Designing an antibody against a DUF4189 domain-containing protein

We begin with an aspartate, set in a helix crowded with other acidic residues and facing the heavy chain of our antibody. It belongs to our target, a DUF4189 domain-containing protein from Notoacmeibacter sp.

The target sequence: MKTGLLKSAFVCCMLATGLAGITPAFAQDYYGAIAYSPERGAWGWAKDYQSQDEAEDRAMEECEQRSDGTECRVATWFRNGCGSLASGPNGWGADWGNSDWEAATKAMERCSEHSKDCKVKEKICVQQ

The starting antibody Fv: VH: QVQLQQSGPELVKPGASVKISCKASGYTFTDYYINWVKQRPGQGLEWIGRILSLYNRINYSEKFKGKATLTADKSSSTAYMHLSSLTSVDSAVYFCARRLFRPKKYYVMDYWGQGTSVTVSS VL: DILLTQSPAILSVSPGERVSLSCRASQSIGNHLHWYQQRTNGSPRPLIKYASILESGIPSRFSGSGSGTDFTLNINSVESEDIADYFCQQTFGREPTFGAGTKLELK

Co-folded model of the target and the binder:
């Protein structure tokens, strides 16, 4: 885990004019979301947005286009990680994690609380 | 020319309901959310919720669930907010405001209605 | 919920003064902070979007800066028509929220 370029920005940056030219080495947050319509069996997703609201709106837009209308809801959102959707005949689940495997495992667990025969429908990770 | 025209002032008794309208003109109504915002005298702004008429997509602030109900009529380009079980804390000016629903480009409420004053008095 | 704290609550100024209005977020919101002006008996109008981008038709004496949690609206030389309430708004989280506002008034 890299930290630190900003540690010099508020005290030491007055000393080094060259720091203004250094590419930020630490995190820019990336957001994603998955939206789902259980009634229609349709979903949409978004990734690599810079806010939760923007990611959720885009995922909802995609879900609504594919469901031909309403009944979409945000199933999960995630920051600097991965999300997954699972569904079965009688229920669904969604969750997030630091890897697509973790997200999918947790989505399957949530789905299994409500349904048998759950299957992963989607896995999405934001960049870096 | 973009315009959001709201219905006139309301004076009501506690326990009553009101329905405020917001008629849009000068743009494609289905391309924008209509947001609703509450402003009590001398206070800041509180977001109530929003509706996208294209998909009848509605989001409410948790604080206003059960208090506000949003609807829209695409044929008249009009959004409505129904406020129920009014008490003195509901006395406020209520604004509608549009926001583009395709957020990559733009996320501000760029045009606002003139406001509708609701006064709840015993 | 993301809380926006504006300070000062009231700022008294003379025409020609430079002023700065503060908005602080309870968590990092990147640059998803917007500023609105509301004159007495008027509706809010947008001034600045995404922390620093001036809206069309807004005088250049207005500017904004900041990212993360600390944001500033500047008016380089206050004019009498700038007397109004100023609100910040975030669109980063699930629900948009507003600050309580800063009332700018004549001294």
């Amino acid at each position: 885990m890299k930290t630190g370029l900003l540690k010099s920005a508020f005290v030491c940056c007055m000393l080094a004019t060259g720091l203004a030219g250094i590419t930020p080495a630490f995190a820019q947050d990336y957001y994603g979301a998955i939206a789902y319509s259980p009634e229609r069996g349709a979903w949409g997703w978004a990734k690599d947005y810079q806010s939760q609201d923007e990611a959720e709106d885009r995922a909802m837009e995609e879900c609504e286009q594919r469901s031909d209308g309403t009944e979409c809801r945000v199933a999960t959102w995630f920051r600097n990680g991965c999300g997954s959707l699972a569904s079965g005949p009688n229920g669904w689940g969604a969750d997030w994690g630091n890897s697509d495997w973790e997200a999918a495992t947790k989505a399957m667990e949530r789905c299994s609380e409500h349904s048998k025969d759950c299957k992963v429908k989607e896995k999405i990770c934001v960049q870096q | 020319q973009v315009q959001l025209q709201q219905s006139g002032p309301e004076l009501v008794k506690p326990g009553a309901s009101v329905k405020i309208s917001c008629k849009a003109s000068g743009y494609t109504f289905t391309d924008y959310y209509i947001n609703w915002v509450k402003q009590r005298p001398g206070q800041g702004l509180e977001w109530i919720g929003r509706i996208l008429s294209l998909y009848n997509r509605i989001n409410y602030s948790e604080k206003f669930k059960g208090k506000a109900t949003l609807t829209a009529d695409k044929s008249s380009s009009t959004a409505y907010m129904h406020l129920s079980s009014l008490t003195s804390v509901d006395s406020a000016v209520y604004f509608c405001a549009r926001r583009l629903f395709r957020p990559k480009k733009y996320y501000v409420m760029d045009y606002w209605g003139q406001g509708t004053s609701v006064t709840v008095s015993s | 919920d993301i809380l926006l704290t504006q300070s000062p609550a009231i700022l008294s100024v003379s025409p020609g003064e430079r002023v700065s209005l503060s908005c602080r977020a309870s968590q990092s919101i990147g640059n998803h902070l917007h500023w609105y002006q509301q004159r007495t008996n008027g509706s809010p109008r947008p001034l600045i979007k995404y922390a620093s981008i001036l809206e069309s038709g807004i005088p250049s004496r207005f500017s904004g800066s900041g990212s993360g949690t600390d944001f500033t609206l500047n008016i380089n030389s206050v004019e009498s028509e700038d007397i109004a309430d100023y609100f910040c708004q975030q669109t980063f989280g699930r629900e948009p929220t507003f600050g309580a506002g800063t009332k700018l008034e004549l001294k």

That aspartate is D57, and its helix also carries D53, E54, E56, R58, E61 and E64. Numbering is sequential along each chain rather than an antibody scheme, and residues without a chain label are the target's. Every structure and binding effect here is predicted by computation, not measured. Each round is built on, and compared with, the best design so far.

Round 1. We try heavy-chain Y107H + light-chain Y50V. The heavy-chain tyrosine lies against D53 and E54 and hydrogen-bonds to D57, while the light-chain one grazes E54. The pair is expected to hurt, so we drop it. No reliable pose emerges. Histidine may be too short to replace the heavy-chain tyrosine, but either mutation could be responsible.

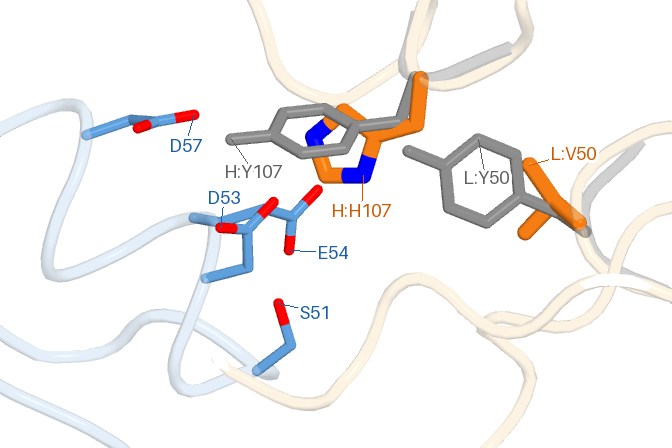
Heavy-chain Y107H + light-chain Y50V, overlaid on the earlier pose near D53, E54 and D57, with old side chains gray, new ones orange and target residues blue. The close-ups each come from a single predicted structure, whose polar contacts are dashed; the text follows the consensus of the predictions, so the two can differ.

Round 2. Next comes heavy-chain F101Y + light-chain F92S + G93M. Heavy-chain F101 rests on E61. Light-chain F92 lies against Y31 and S51 and shares a backbone hydrogen bond with Q52, while light-chain G93 skims Q52 and D53. Together they are expected to help greatly, and we keep all three. The methionine now nestles against Q52 and W77, plausibly covering surface that glycine cannot reach. The serine retains the backbone bond, light-chain R94 gains one to Q52, and the new tyrosine brushes D57 and E61. Heavy-chain R50 loses its salt bridge with D57. We cannot divide the credit among the mutations.

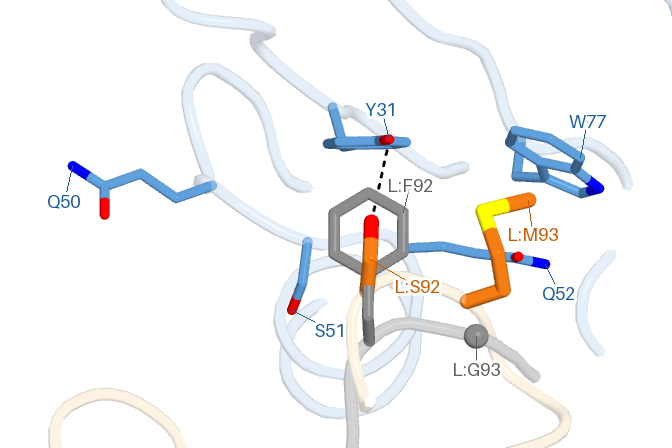
Light-chain F92S + G93M, with Y31, S51, Q52 and W77.

Round 3. Consider heavy-chain K104E + light-chain T91S. The lysine only grazes E54, and the threonine does likewise with S51 and D53. We expect this to help, and both carry forward. The glutamate forms a salt bridge with R58, the serine keeps the same faint contacts, and heavy-chain P103 leaves D57. Pairing with a positive residue on this acidic helix is the likely gain, though it is not tested alone.

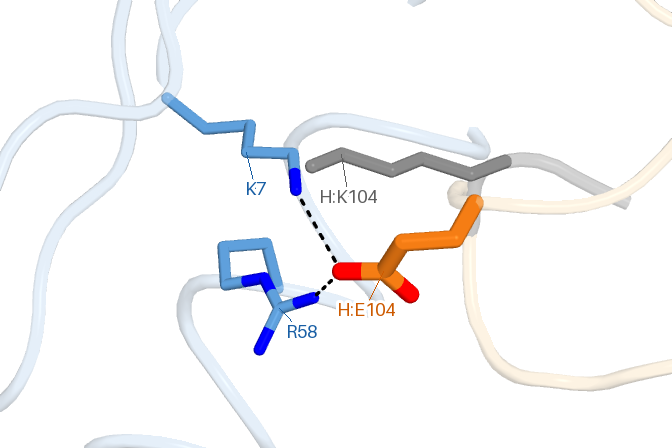
Heavy-chain K104E, with K7 and R58.

Round 4. Now take heavy-chain L54K + L100S, where neither leucine touches the target steadily. The combination is expected to help, giving a new best design so far. The lysine just reaches E61, the serine makes no lasting contact, and heavy-chain Y55 leaves G69. Extra positive charge near the acids may contribute, but the contacts explain little.

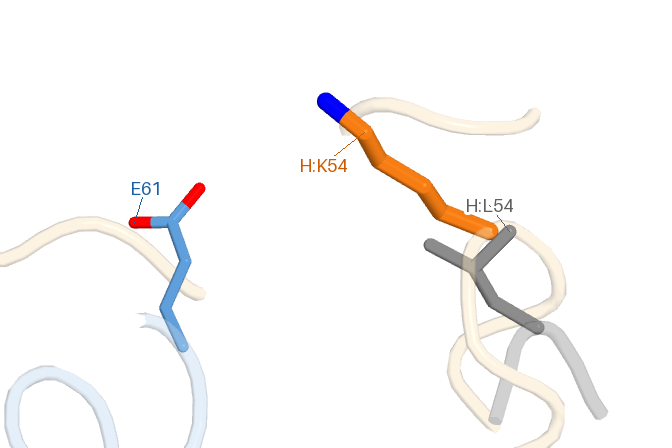
Heavy-chain L54K, with E61.

Round 5. We turn to light-chain N31Y + Y50E, replacing residues that lightly touch Q50 and E54, respectively. This is expected to hurt badly, and we discard it. The complex has no dependable pose. The glutamate might repel E54, or the new tyrosine might crowd the edge of the site.

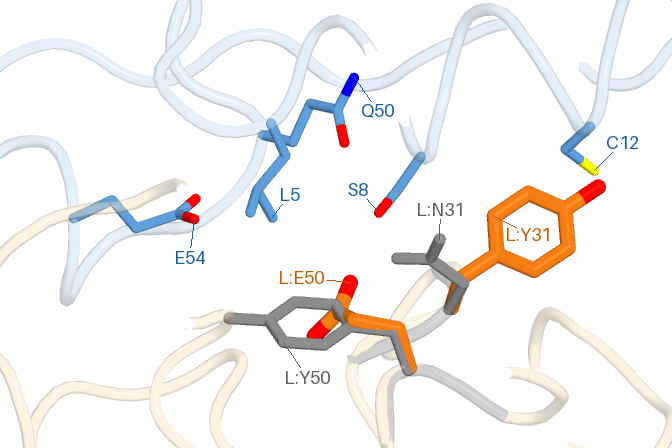
Light-chain N31Y + Y50E, overlaid on the earlier pose near Q50 and E54.

Round 6. Here we make heavy-chain Y55L + Y101H. The first tyrosine rests on E61 and E64; the second, in the current model, lies against E61 and hydrogen-bonds to it. We expect the swaps to hurt, so both tyrosines stay. Leucine contacts E64 and G69, while histidine merely brushes D57. Both positions let go of E61, which probably accounts for the setback.

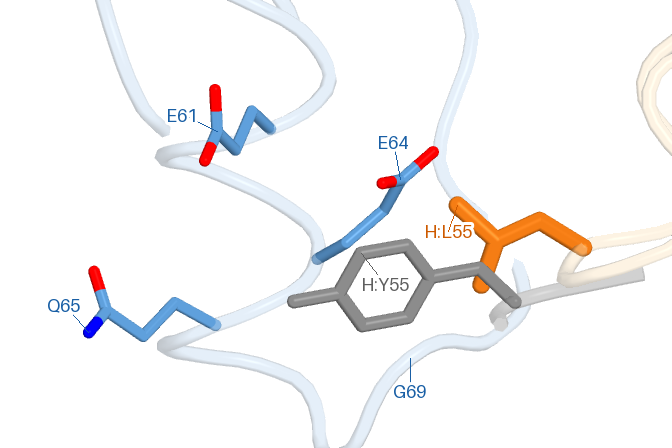
Heavy-chain Y55L, with E61, E64, Q65 and G69.

Round 7. Our next mutations are heavy-chain R50I + Y55K + light-chain Y50D. They replace, in order, a salt bridge with D53, a ring against E61 and E64, and a glancing contact with E54. The trio is expected to hurt severely and is set aside. Without a trustworthy pose, we can only infer that removing a partner for D53 while adding an acid near E54 suits this negative surface poorly.

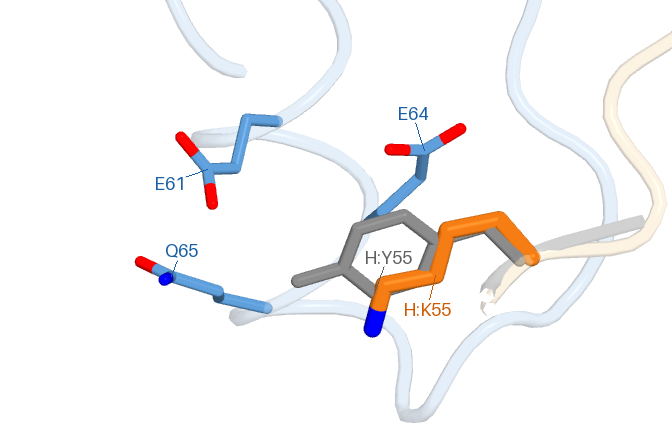
Heavy-chain Y55K, overlaid on the earlier pose near E61, E64 and Q65.

Round 8. Take heavy-chain Y33R + P103T. The tyrosine presses on D57 and hydrogen-bonds to it, and the proline now sits against Y49, E54 and R58. These are expected to hurt a great deal, and neither is kept. The arginine does form a salt bridge with D57, but the threonine has no steady contact. Heavy-chain E104 also loses R58, and heavy-chain Y107 loses D53. The proline may hold this loop in shape, and the new salt bridge does not appear to compensate.

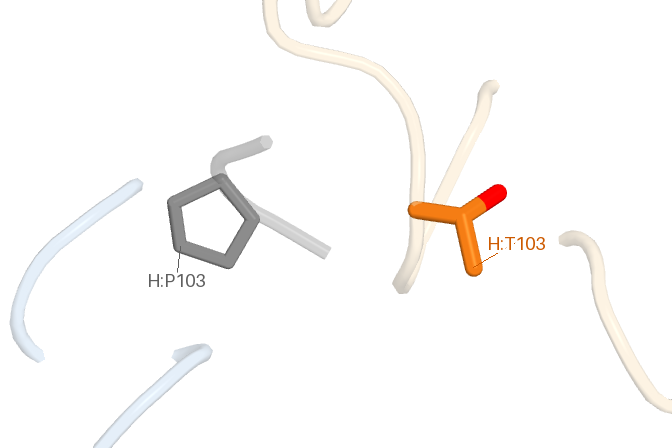
Heavy-chain P103T, with the old binder overlaid on the new pose and no target residue close enough to draw.

Round 9. Now we pair heavy-chain Y55E + light-chain R94F. The tyrosine lies against E61 and E64, while the arginine has a backbone hydrogen bond to Q52 and a salt bridge with E56. We expect this to hurt heavily, and leave it behind. The pose is uncertain, but the chemistry suggests why: one mutation puts an acid among acids, and the other removes the charge that pairs with E56.

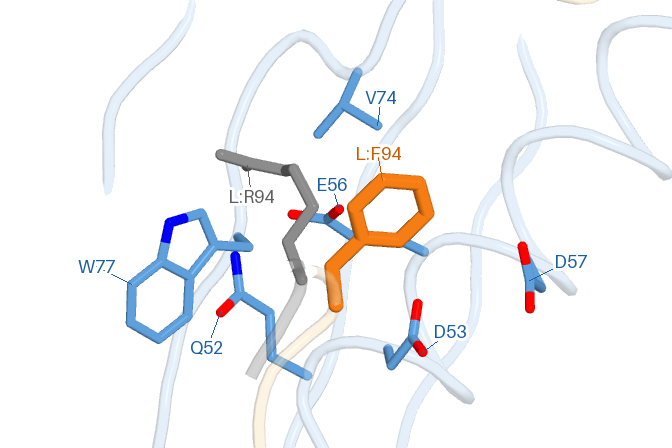
Light-chain R94F, overlaid on the earlier pose near Q52, E56 and W77.

Round 10. We move to heavy-chain Y106K + light-chain Y50Q. The first tyrosine has no steady target contact, and the second skims E54. Binding is expected to stay about the same, so the best design so far stands. Neither new side chain engages the target, and heavy-chain E104 loses its bridge to R58. That bridge therefore looks dispensable here, as does the ring of light-chain Y50.

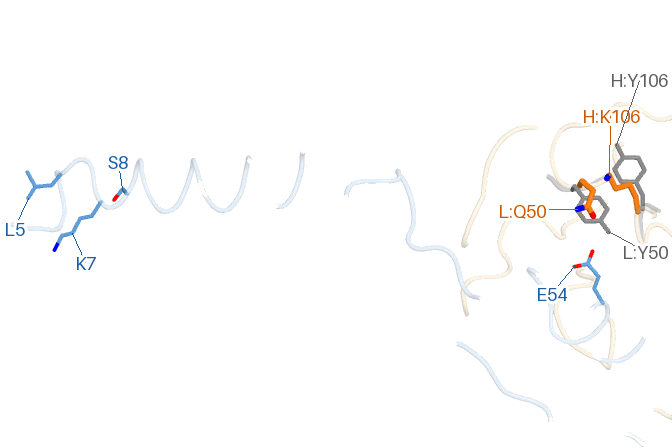
Heavy-chain Y106K + light-chain Y50Q, with L5, K7, S8 and E54.

Round 11. Consider heavy-chain R99E + light-chain N31T. The arginine forms salt bridges with D53 and D57, whereas the asparagine just grazes Q50. The pair is expected to hurt sharply, and we reject it. No convincing pose is found. Reversing the charge beside those aspartates is the likeliest cause, although the threonine could contribute.

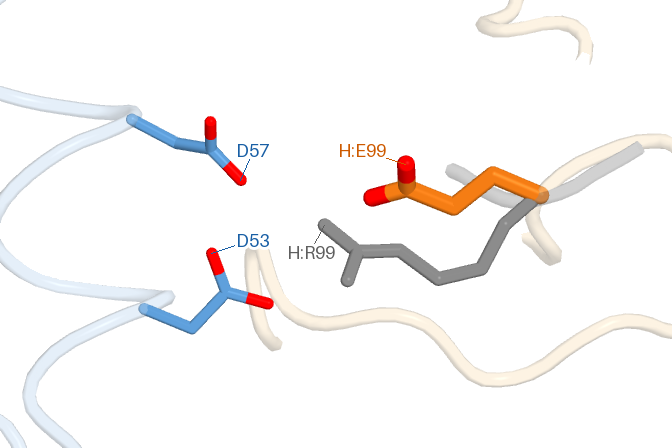
Heavy-chain R99E, overlaid on the earlier pose near D53 and D57.

Round 12. Next is heavy-chain P103D + light-chain N31Y + R94K. The proline contacts Y49, E54 and R58, the asparagine brushes Q50, and the arginine engages Q52 and E56. We expect these to hurt considerably, and keep none. The model offers no reliable pose. Aspartate could disturb the loop and repel E54, while lysine keeps the charge but has less reach than arginine. Every variant altering light-chain N31 has fared poorly, though always alongside other mutations.

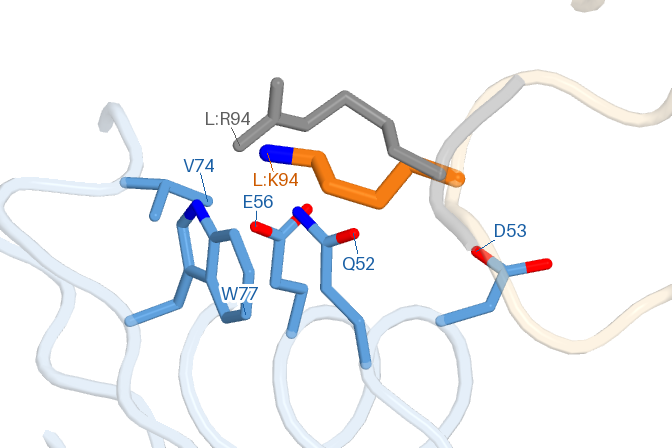
Light-chain R94K, overlaid on the earlier pose near Q52, D53 and E56.

Round 13. We try heavy-chain Y106L + light-chain S92F. The tyrosine makes no lasting contact, and the serine shares backbone hydrogen bonds with Q52 and D53. This is expected to hurt, so it is not retained. The restored phenylalanine keeps those bonds and again meets Y31 and S51, yet light-chain R94 loses its backbone bond to Q52. The leucine stays off the target. Perhaps the bulky ring shifts the light-chain loop, though its effect is not isolated.

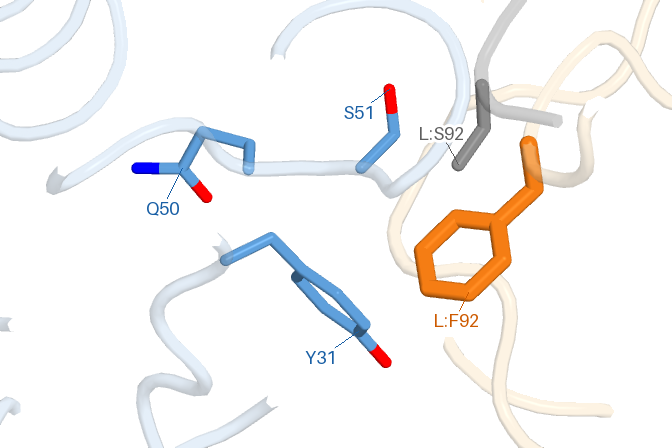
Light-chain S92F, with Y31, Q50 and S51.

Round 14. Take heavy-chain R102P + light-chain H32N + M93S. The arginine pairs with E61 but sits near the like-charged R58. The histidine lies against Q50 and S51 and hydrogen-bonds to E54, and the methionine covers Q52 and W77. The set is expected to hurt greatly, and we drop it. The new proline meets D57 and R58, the asparagine bonds to the backbone of Q50, and the serine only skims Q52 and D53. Heavy-chain P103 loses its hold as well. These combined losses probably outweigh any relief from repulsion.

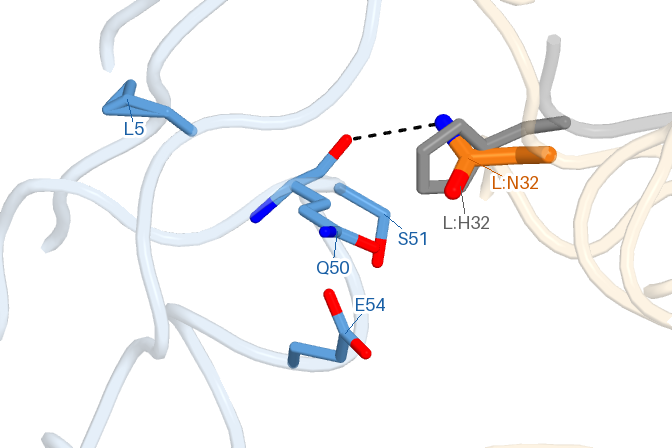
Light-chain H32N, with Q50, S51 and E54.

The best design overall is the one from round 4, carrying heavy-chain L54K + L100S + F101Y + K104E and light-chain T91S + F92S + G93M. It is predicted to bind far better than the start, with a confidently modelled interface.

Its sequence: VH: QVQLQQSGPELVKPGASVKISCKASGYTFTDYYINWVKQRPGQGLEWIGRILSKYNRINYSEKFKGKATLTADKSSSTAYMHLSSLTSVDSAVYFCARRSYRPEKYYVMDYWGQGTSVTVSS VL: DILLTQSPAILSVSPGERVSLSCRASQSIGNHLHWYQQRTNGSPRPLIKYASILESGIPSRFSGSGSGTDFTLNINSVESEDIADYFCQQSSMREPTFGAGTKLELK

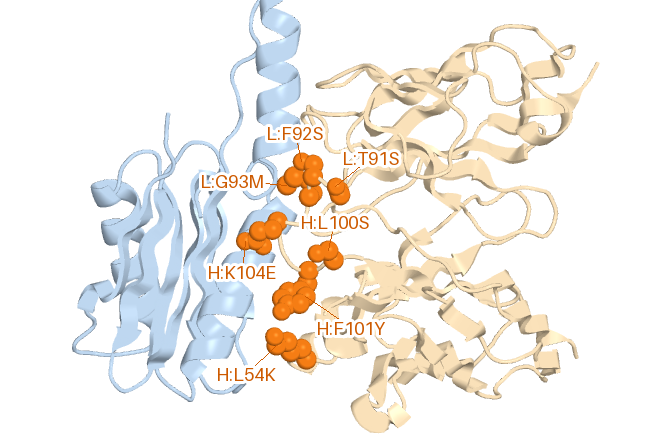
The final complex, with the target pale blue, the binder pale orange and side chains that differ from the start as orange spheres.

So what does this target want? The predictions favor arginines facing its acidic helix: heavy-chain R50 at D53, heavy-chain R99 at D53 and D57, heavy-chain R57 at D57 and E64, heavy-chain R102 at E61, and light-chain R94 at E56. They favor tyrosines among those charges, with heavy-chain Y33 and Y107 bonding to D57 and heavy-chain Y55 and Y101 against E61. Heavy-chain P103 supplies a rigid, snug contact, and light-chain H32 a hydrogen bond to E54. Beside Q52, the preference is for a small serine at light-chain 92 and a long, nonpolar methionine at light-chain 93, reaching W77.

Because mutations always came in groups, these individual roles remain inferences. Still, the predictions argue against removing the interface arginines, replacing the proline, or placing acids opposite acids. The one added acid we keep is heavy-chain E104, which faces the positive R58.